Scientist: The target is the substrate-binding protein of a phosphate ABC transporter from Pseudoalteromonas xiamenensis.

Its sequence is: MLLSMSPAVSAEVAVIVHPSNNVALDKAEIERIFLGKSKAFSSGETAIPTNLAAGAATRSEFEDKVLGRTSAQVNAYWAKLVFTGKGTKPKELDSDGQVTEFVAGNVGAIAYVAASSVTGNVKVVATF

The starting design, a 64-residue minibinder, is: DEEDPPDFRFTVREARIALAMARYQLRNGDLSDRERRSLKATIPYLARQYERALRRAAAGEEDQ

The predicted pose of the binder on its target:
């Protein structure tokens, strides 16, 4: 039974990059970037992952659908990496609008927003 | 899940410090309501990681 055209997809998350960024990304590569396991796109360009603030619904949805983790697990993971000196938390922004503007202005940025929040000045590389 | 992947596991020291830092932030941080709720949800998870780390150390398992 195919459910692909359900009207209930209003909670989709779009992963966005700068419009000049031509890389193709799958879920695993997006996960590696957002967990700090990959520092660059396949092009060699430095990847700058950007999060919404902790507790945002779209952030929790991204963590579940893309990272396969609860927000608590992801929060704890980063606390450990930061404390042990093994990573720096991604930049945090307070709204989808701030995220799209940051991505539009930074060639190496990768972030996510609610799919309904995508603007014409960013490129969607995946939806979930 | 009862077992986290290796890269999500904590030593006793890591869990103790992460838990202390989270509690401090909750008391003293400049948090939005959403951020506060997220942190309140994270603290029980960290406490469980601390308990798991203590049990591993007491059983003679690696705590590094």
């Amino acid at each position: 039974m195919l459910l692909s055209m359900s009207p209930a997809v209003s909670a989709e998350v779009a992963v966005i990059v700068h419009p000049s960024n031509n890389v193709a990304l799958d879920k695993a590569e997006i996960e590696r970037i957002f967990l700090g396991k990959s520092k660059a796109f396949s092009s060699g360009e430095t990847a700058i992952p950007t999060n919404l603030a902790a507790g945002a619904a779209t952030r929790s949805e991204f963590e579940d659908k893309v990272l396969g983790r609860t927000s608590a697990q992801v929060n704890a993971y980063w606390a450990k990496l930061v404390f042990t000196g093994k990573g720096t938390k991604p930049k945090e922004l307070d709204s989808d609008g701030q995220v799209t503007e940051f991505v539009a202005g930074n060639v190496g940025a990768i972030a996510y927003v609610a799919a309904s929040s995508v603007t014409g000045n960013v490129k969607v590389v995946a939806t979930f | 899940d009862e077992e986290d992947p290796p890269d999500f596991r904590f030593t006793v020291r890591e869990a103790r410090i992460a838990l202390a830092m989270a509690r401090y932030q909750l008391r003293n941080g400049d948090l939005s309501d959403r951020e506060r709720r997220s942190l309140k949800a994270t603290i029980p998870y960290l406490a469980r990681q601390y308990e798991r780390a203590l049990r591993r150390a007491a059983a003679g398992e690696e705590d590094q």

Where does it sit on the target?

Colleague: All structures and binding outcomes here are computed predictions, not measurements. The site centres on the target's helical stretch from Ser71 to Thr84, flanked by loop residues such as Lys37, Ala54, Gly55 and Arg69. The binder meets it with an N-terminal loop and two helices. Each mutant is compared with the parent, the best design so far.

Scientist: If we swap in A22H and A41E, does the binder hold on any differently?

Colleague: Yes, it is predicted to hold on better. In the binder's first helix, Ala22 has no steady target contact, while His22 just reaches the target's Ala79. In the second helix, position 41 grazes the target's Ala72 before and after. These faint contacts don't explain the gain or single out either replacement. Both carry forward.

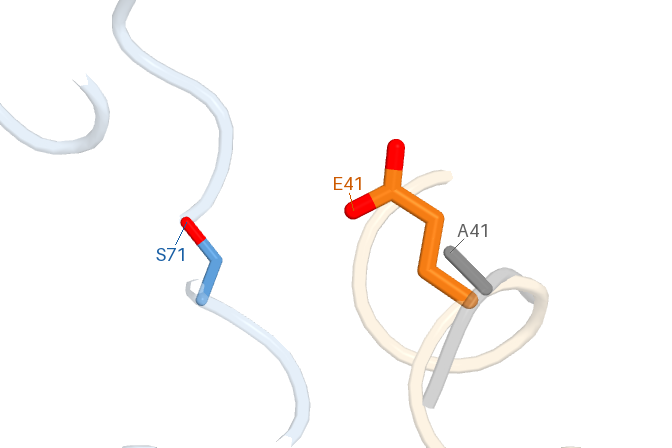
A41E near the target's Ser71, with the old side chain gray, the new one orange and the target's residue blue. Throughout, dashed lines are the polar contacts of just the one model drawn; some don't hold up in repeat predictions, and the text doesn't count them.

Scientist: Is the mutant with M21S and L46Y a stronger or weaker binder than the parent?

Colleague: Far weaker, by prediction. The parent's Met21 brushes the target's Phe83, and its Leu46 rests against the target's Ala76. The mutant cannot be placed reliably, so its contacts are unknown. Tyrosine may be too bulky, or serine may remove useful nonpolar surface. The parent stays.

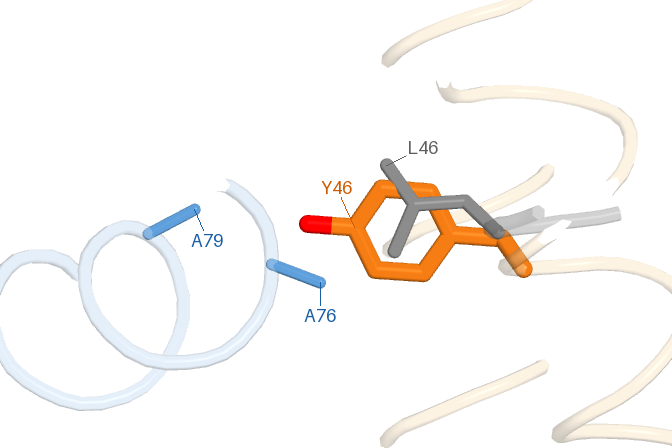
L46Y with the target's Ala76 and Ala79.

Scientist: How do D4Q and R34Y affect the thermodynamic favourability of binding?

Colleague: The computed favourability goes down, so neither is kept. The binder's loop position 4 hydrogen-bonds to the target's Gln73 with either side chain. In the second helix, Arg34 lies against the target's Gly55, and Tyr34 adds the neighbouring Ala54. The contacts don't explain the loss.

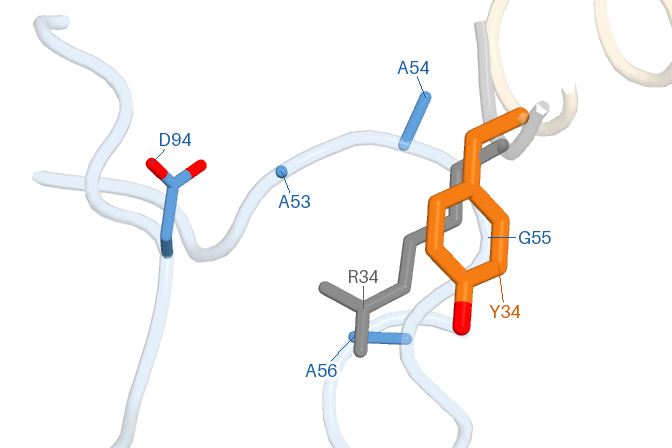
R34Y with the target's Ala53 to Ala56 and Asp94.

Scientist: What is your best estimate: does F10L strengthen, weaken or preserve binding?

Colleague: It preserves it, by this estimate. The binder's loop residue Phe10 leans on the target's Ala76 and Lys80, whereas Leu10 only skims Ala76. The binder's Asp7 loses a backbone hydrogen bond to that lysine, while its Arg34 gains contact with the target's Ala56. The ring seems dispensable, but the parent stays.

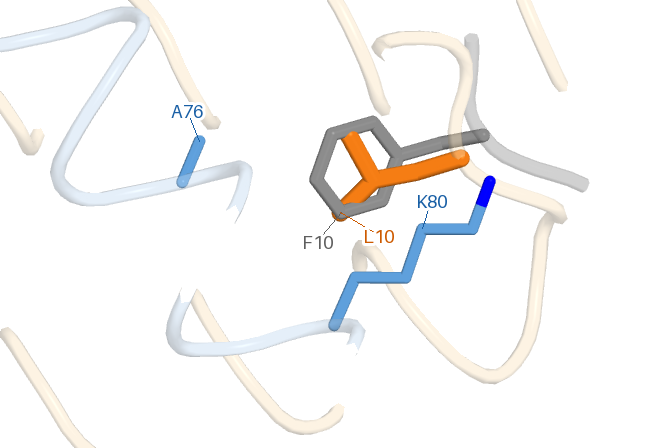
F10L with the target's Ala76 and Lys80.

Scientist: Does F8K change the binder's hold?

Colleague: Yes, its predicted hold is far poorer, so Phe8 stays. From the binder's loop, that ring nestles against the target's Leu35, Arg69, Gln73 and Tyr77. Lys8 gives up this packing and puts a positive charge near Arg69. Lost packing and repulsion probably both contribute.

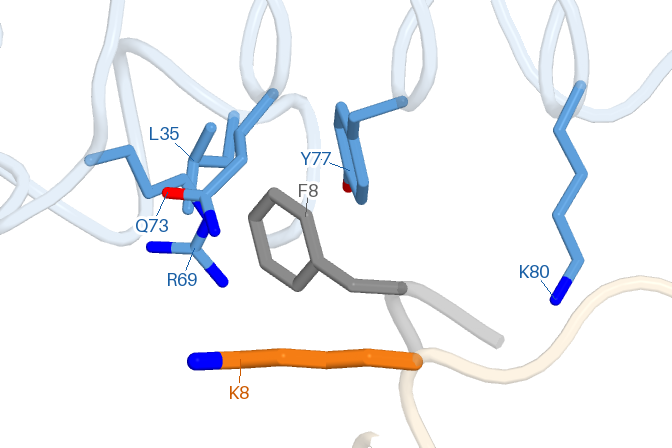
F8K with the target's Leu35, Arg69, Gln73, Tyr77 and Lys80.

Scientist: Do R9M and L46I make a stronger or weaker binder?

Colleague: A weaker one, as modelled, and both are dropped. The binder's loop position 9 keeps its backbone hydrogen bond to the target's Lys80, and Ile46 meets the target's Ala76 as leucine does. The binder's Arg34 even gains contact with the target's Ala56. Contacts offer no explanation, though isoleucine generally suits a helix less well than leucine.

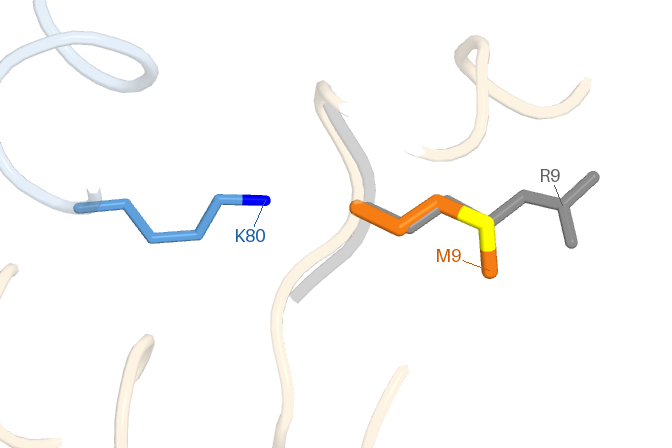
R9M with the target's Lys80.

Scientist: What happens to the favourability of binding with P6Y and S38A?

Colleague: It is predicted to be about the same. In the binder's loop, Pro6 grazes the target's Lys80, and Tyr6 instead grazes its Leu35 and Lys37. In the second helix, Ser38 hydrogen-bonds to the target's Asn75, while Ala38 only brushes that residue and Ala54. The binder's Asp7 also loses its salt bridge to Lys37. These bonds may be worth little, or their loss may be offset. The parent stands.

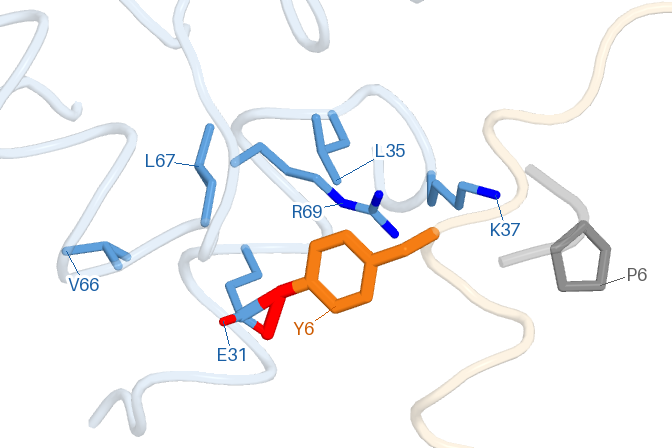
P6Y, with the old binder laid onto the new pose, near target residues including Leu35, Lys37 and Arg69.

Scientist: Would you expect R34G to strengthen, weaken or preserve binding?

Colleague: Strengthen it, by this estimate. Where Arg34 presses on the target's Gly55, Gly34 makes only faint contact with Ala54 and Gly55, and the binder's Arg37 gains a hydrogen bond to the Gly55 backbone. Removing a large side chain may let the helix settle beside this target loop. R34G joins the parent.

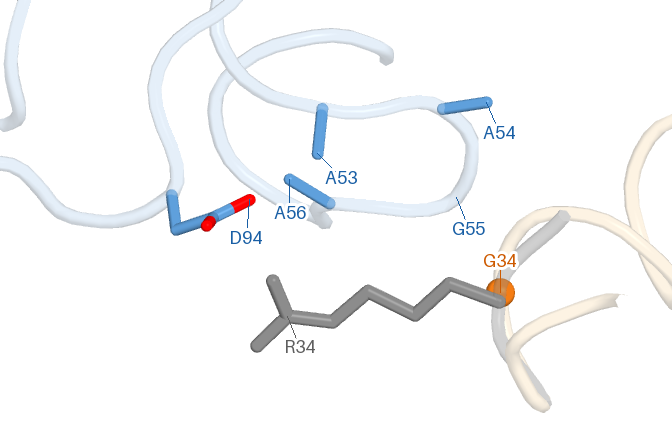
R34G with the target's Ala53 to Ala56 and Asp94.

Scientist: With I17V, does the binder hold on any differently?

Colleague: Not really; the modelled hold is much as before. From the binder's first helix, both isoleucine and the smaller valine reach the target's Phe83, so either branched nonpolar group seems adequate against that ring. The binder's Arg37 loses its bond to the target's Gly55 at no evident cost. Ile17 stays.

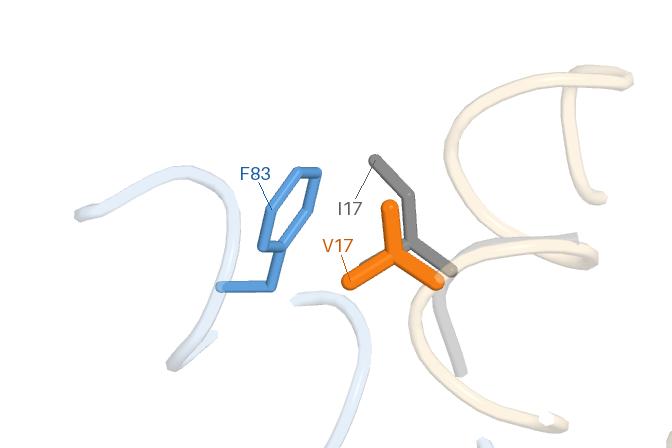
I17V with the target's Phe83.

Scientist: Is the mutant with D7E and Y45F stronger or weaker than the parent?

Colleague: Far weaker, in the prediction. The binder's Glu7 keeps the salt bridge that Asp7 makes with the target's Lys37, but trades the backbone hydrogen bond to Lys80 for contact with Tyr77. In the second helix, Phe45 covers the target's Ala72, Gln73 and Ala76 just as Tyr45 does. The longer acid may shift the loop, or the missing hydroxyl may matter; this pair can't separate them. Neither is kept.

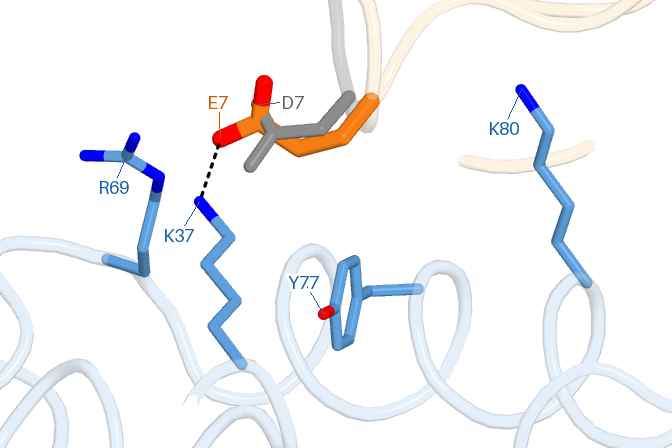
D7E with the target's Lys37, Arg69, Tyr77 and Lys80.

Scientist: How is the favourability of binding affected by F10L together with S38L?

Colleague: It is computed to go up. The binder's Leu10 keeps contact with the target's Lys80 but leaves Ala76. Leu38 exchanges serine's hydrogen bond for packing against the target's Ala54, Ser71 and Asn75. Elsewhere, the binder's Asp4 and His22 gain hydrogen bonds to the target's Gln73 and Asn75 respectively, and its Pro5 meets the target's Arg69, while its Arg37 lets go of Gly55.

Leucine plausibly fills space that serine leaves open. F10L alone is neutral in an earlier parent, which hints at S38L without isolating it. Both carry forward.

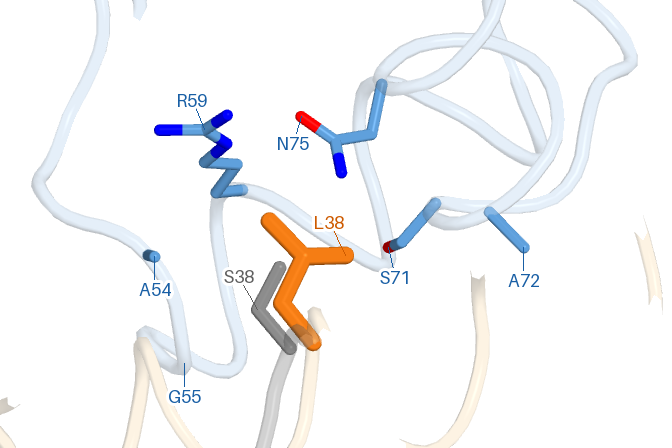
S38L with target residues including Ala54, Ser71 and Asn75.

Scientist: What is your estimate for I17V in this new parent?

Colleague: It again preserves predicted binding. Valine, like isoleucine, sits against the target's Phe83, suggesting once more that this contact can spare a carbon. The parent keeps Ile17.

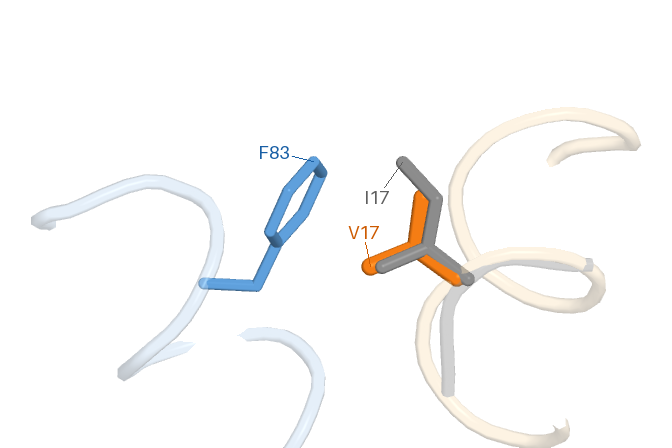
I17V beside the target's Phe83.

Scientist: If we swap in F8Y and E14D, does the hold change?

Colleague: Yes, the binder is predicted to lose some hold. Its Tyr8 retains the target's Arg69, Gln73 and Tyr77 but loses Leu35. In the first helix, Glu14 lies along the target's Lys80, whereas the shorter Asp14 meets Phe83. The binder's Asp7 also stops packing against the target's Lys37. Either the added hydroxyl or the shortened acid could disturb the fit, and both are dropped.

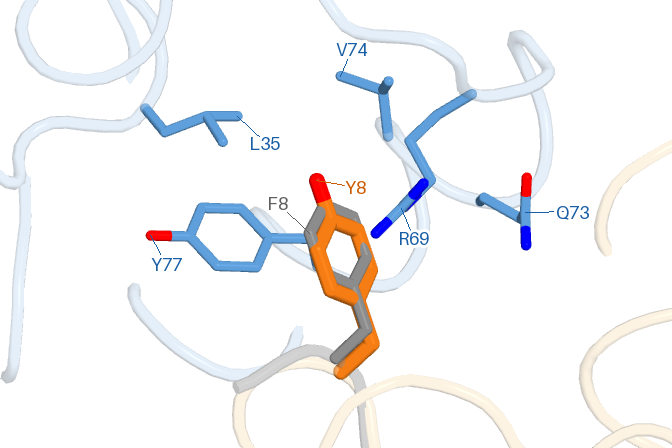
F8Y with the target's Leu35, Arg69, Gln73, Val74 and Tyr77.

Scientist: Is the mutant with E3D and D33R a stronger or weaker binder?

Colleague: Neither; it is modelled about on par with the parent, which stays. Position 3 in the binder's loop and position 33 in its second helix make no lasting target contact before or after, which may be why even a charge reversal is tolerated.

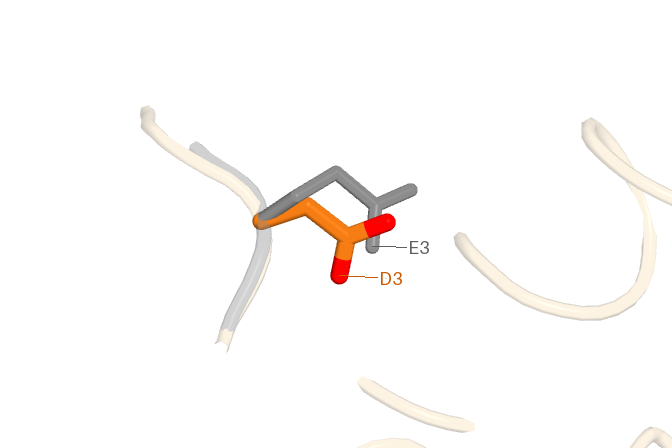
E3D, with no target residue close enough to be drawn.

Scientist: What do P6E and L38E do to the favourability of binding?

Colleague: They lower it, by prediction. The binder's position 6 skims the target's Lys80 either way. Glu38 keeps contact with the target's Asn75 and forms a salt bridge with Arg59, but loses leucine's packing against Ala54 and Ser71 and approaches the target's negative Glu63. Those costs may outweigh the bridge, though P6E could contribute. The parent is unchanged.

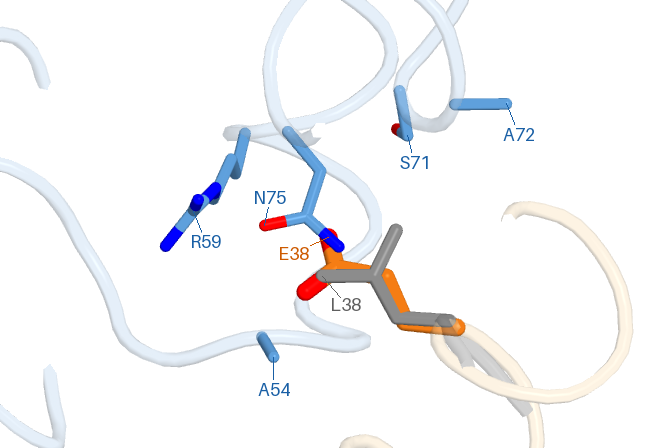
L38E with the target's Ala54, Arg59, Ser71, Ala72 and Asn75.

Scientist: By your best estimate, does E35K strengthen, weaken or preserve binding?

Colleague: It is expected to preserve it. In the binder's second helix, Glu35 hardly reaches the target's Ala54, while Lys35 comes near the target's Lys89. The like charges bring no evident penalty, perhaps because flexible lysines can move apart. Glu35 stays.

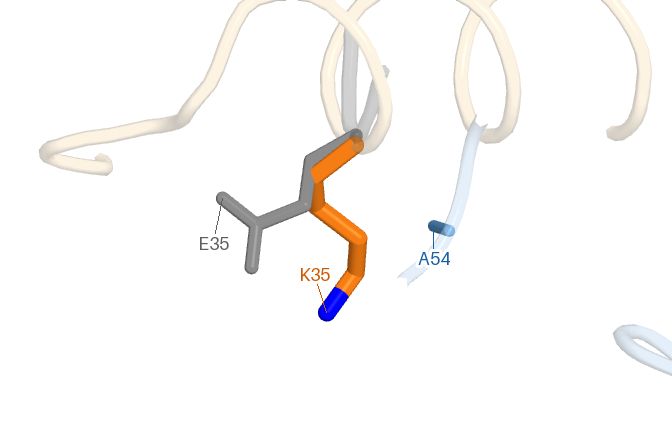
E35K with the target's Ala54.

Scientist: Does the binder hold on differently with H22A and L38D?

Colleague: Yes, its computed hold weakens. Ala22 loses histidine's hydrogen bond to the target's Asn75 and finds no steady partner. Asp38 hydrogen-bonds to Asn75 and still meets the target's Ala54, but lacks leucine's contact with Ser71. The binder's Asp7 also loses packing against the target's Lys37. Either replacement could be responsible, and neither is kept.

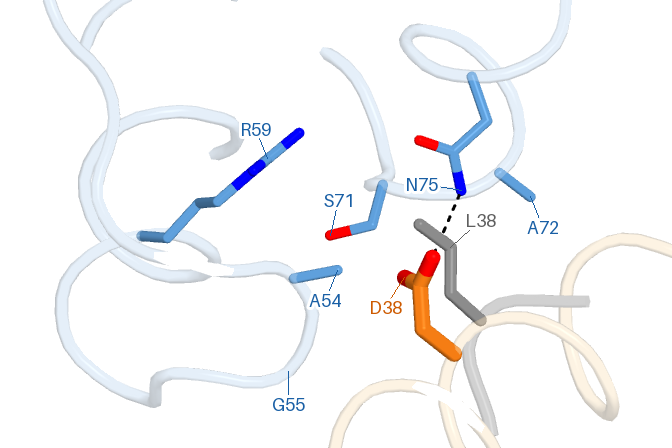
L38D with target residues including Ala54, Ser71 and Asn75.

Scientist: Is the mutant with I17E and G34T stronger or weaker than the parent?

Colleague: Far weaker, as predicted, so the parent stays. Glu17 still lies against the target's Phe83, but puts a charge where isoleucine offers a nonpolar surface, probably a poor match. Where Gly34 makes only faint contact, Thr34 hydrogen-bonds to the target's Ala54 backbone and rests on Gly55. Its added bulk might also cost something, so the cause remains open.

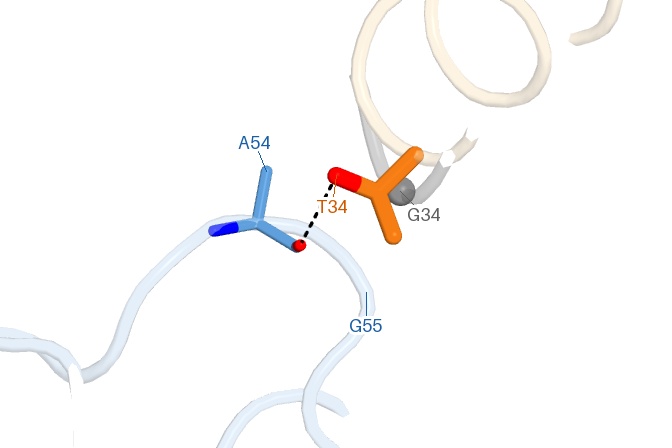
G34T with the target's Ala54 and Gly55.

Scientist: Which design is best overall?

Colleague: The one carrying F10L, A22H, R34G, S38L and A41E. It is predicted to bind far better than the start, with a confidently modelled interface.

Its sequence is: DEEDPPDFRLTVREARIALAMHRYQLRNGDLSDGERRLLKETIPYLARQYERALRRAAAGEEDQ

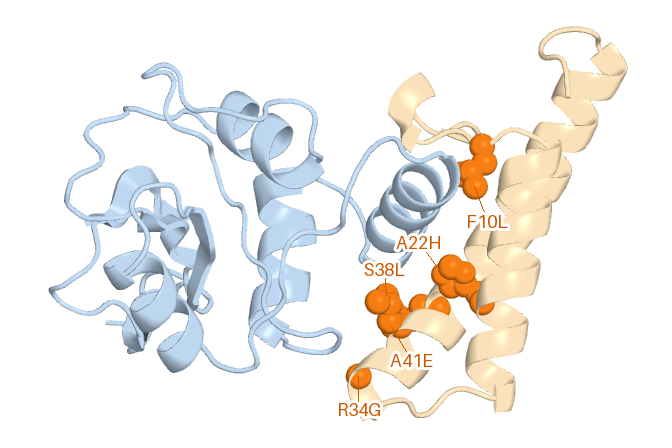
The whole final complex, with the target pale blue, the binder pale orange and side chains that differ from the start as orange spheres.

Scientist: So what does this target want from a binder?

Colleague: In the binder's loop, the predictions most clearly favor Phe8, an aromatic ring against the target's Leu35, Arg69, Gln73 and Tyr77. Around it, the best design pairs Asp7 with the target's Lys37, and meets the target's Lys80 with the backbone of position 9, a nonpolar residue at 10, and Glu14.

Along the binder's helices, they favor isoleucine or valine at 17 for the target's Phe83, and glycine at 34 beside the target's Ala54 and Gly55. Leu38 and His22, both meeting the target's Asn75, are favored too, though only on evidence from paired replacements. The binder's Thr42, Tyr45 and Leu46 complete the surface over the target's Ala72 to Ala76.

The predictions argue against lysine at binder position 8. Less certainly, since these come in pairs, they disfavor acids at 17 or 38, larger residues at 34, tyrosine at 8, changing the length of the acids at 7 and 14, and replacing Tyr45 or Leu46. Overall they favor well-fitted packing, and a new hydrogen bond or salt bridge is no guarantee of better predicted binding.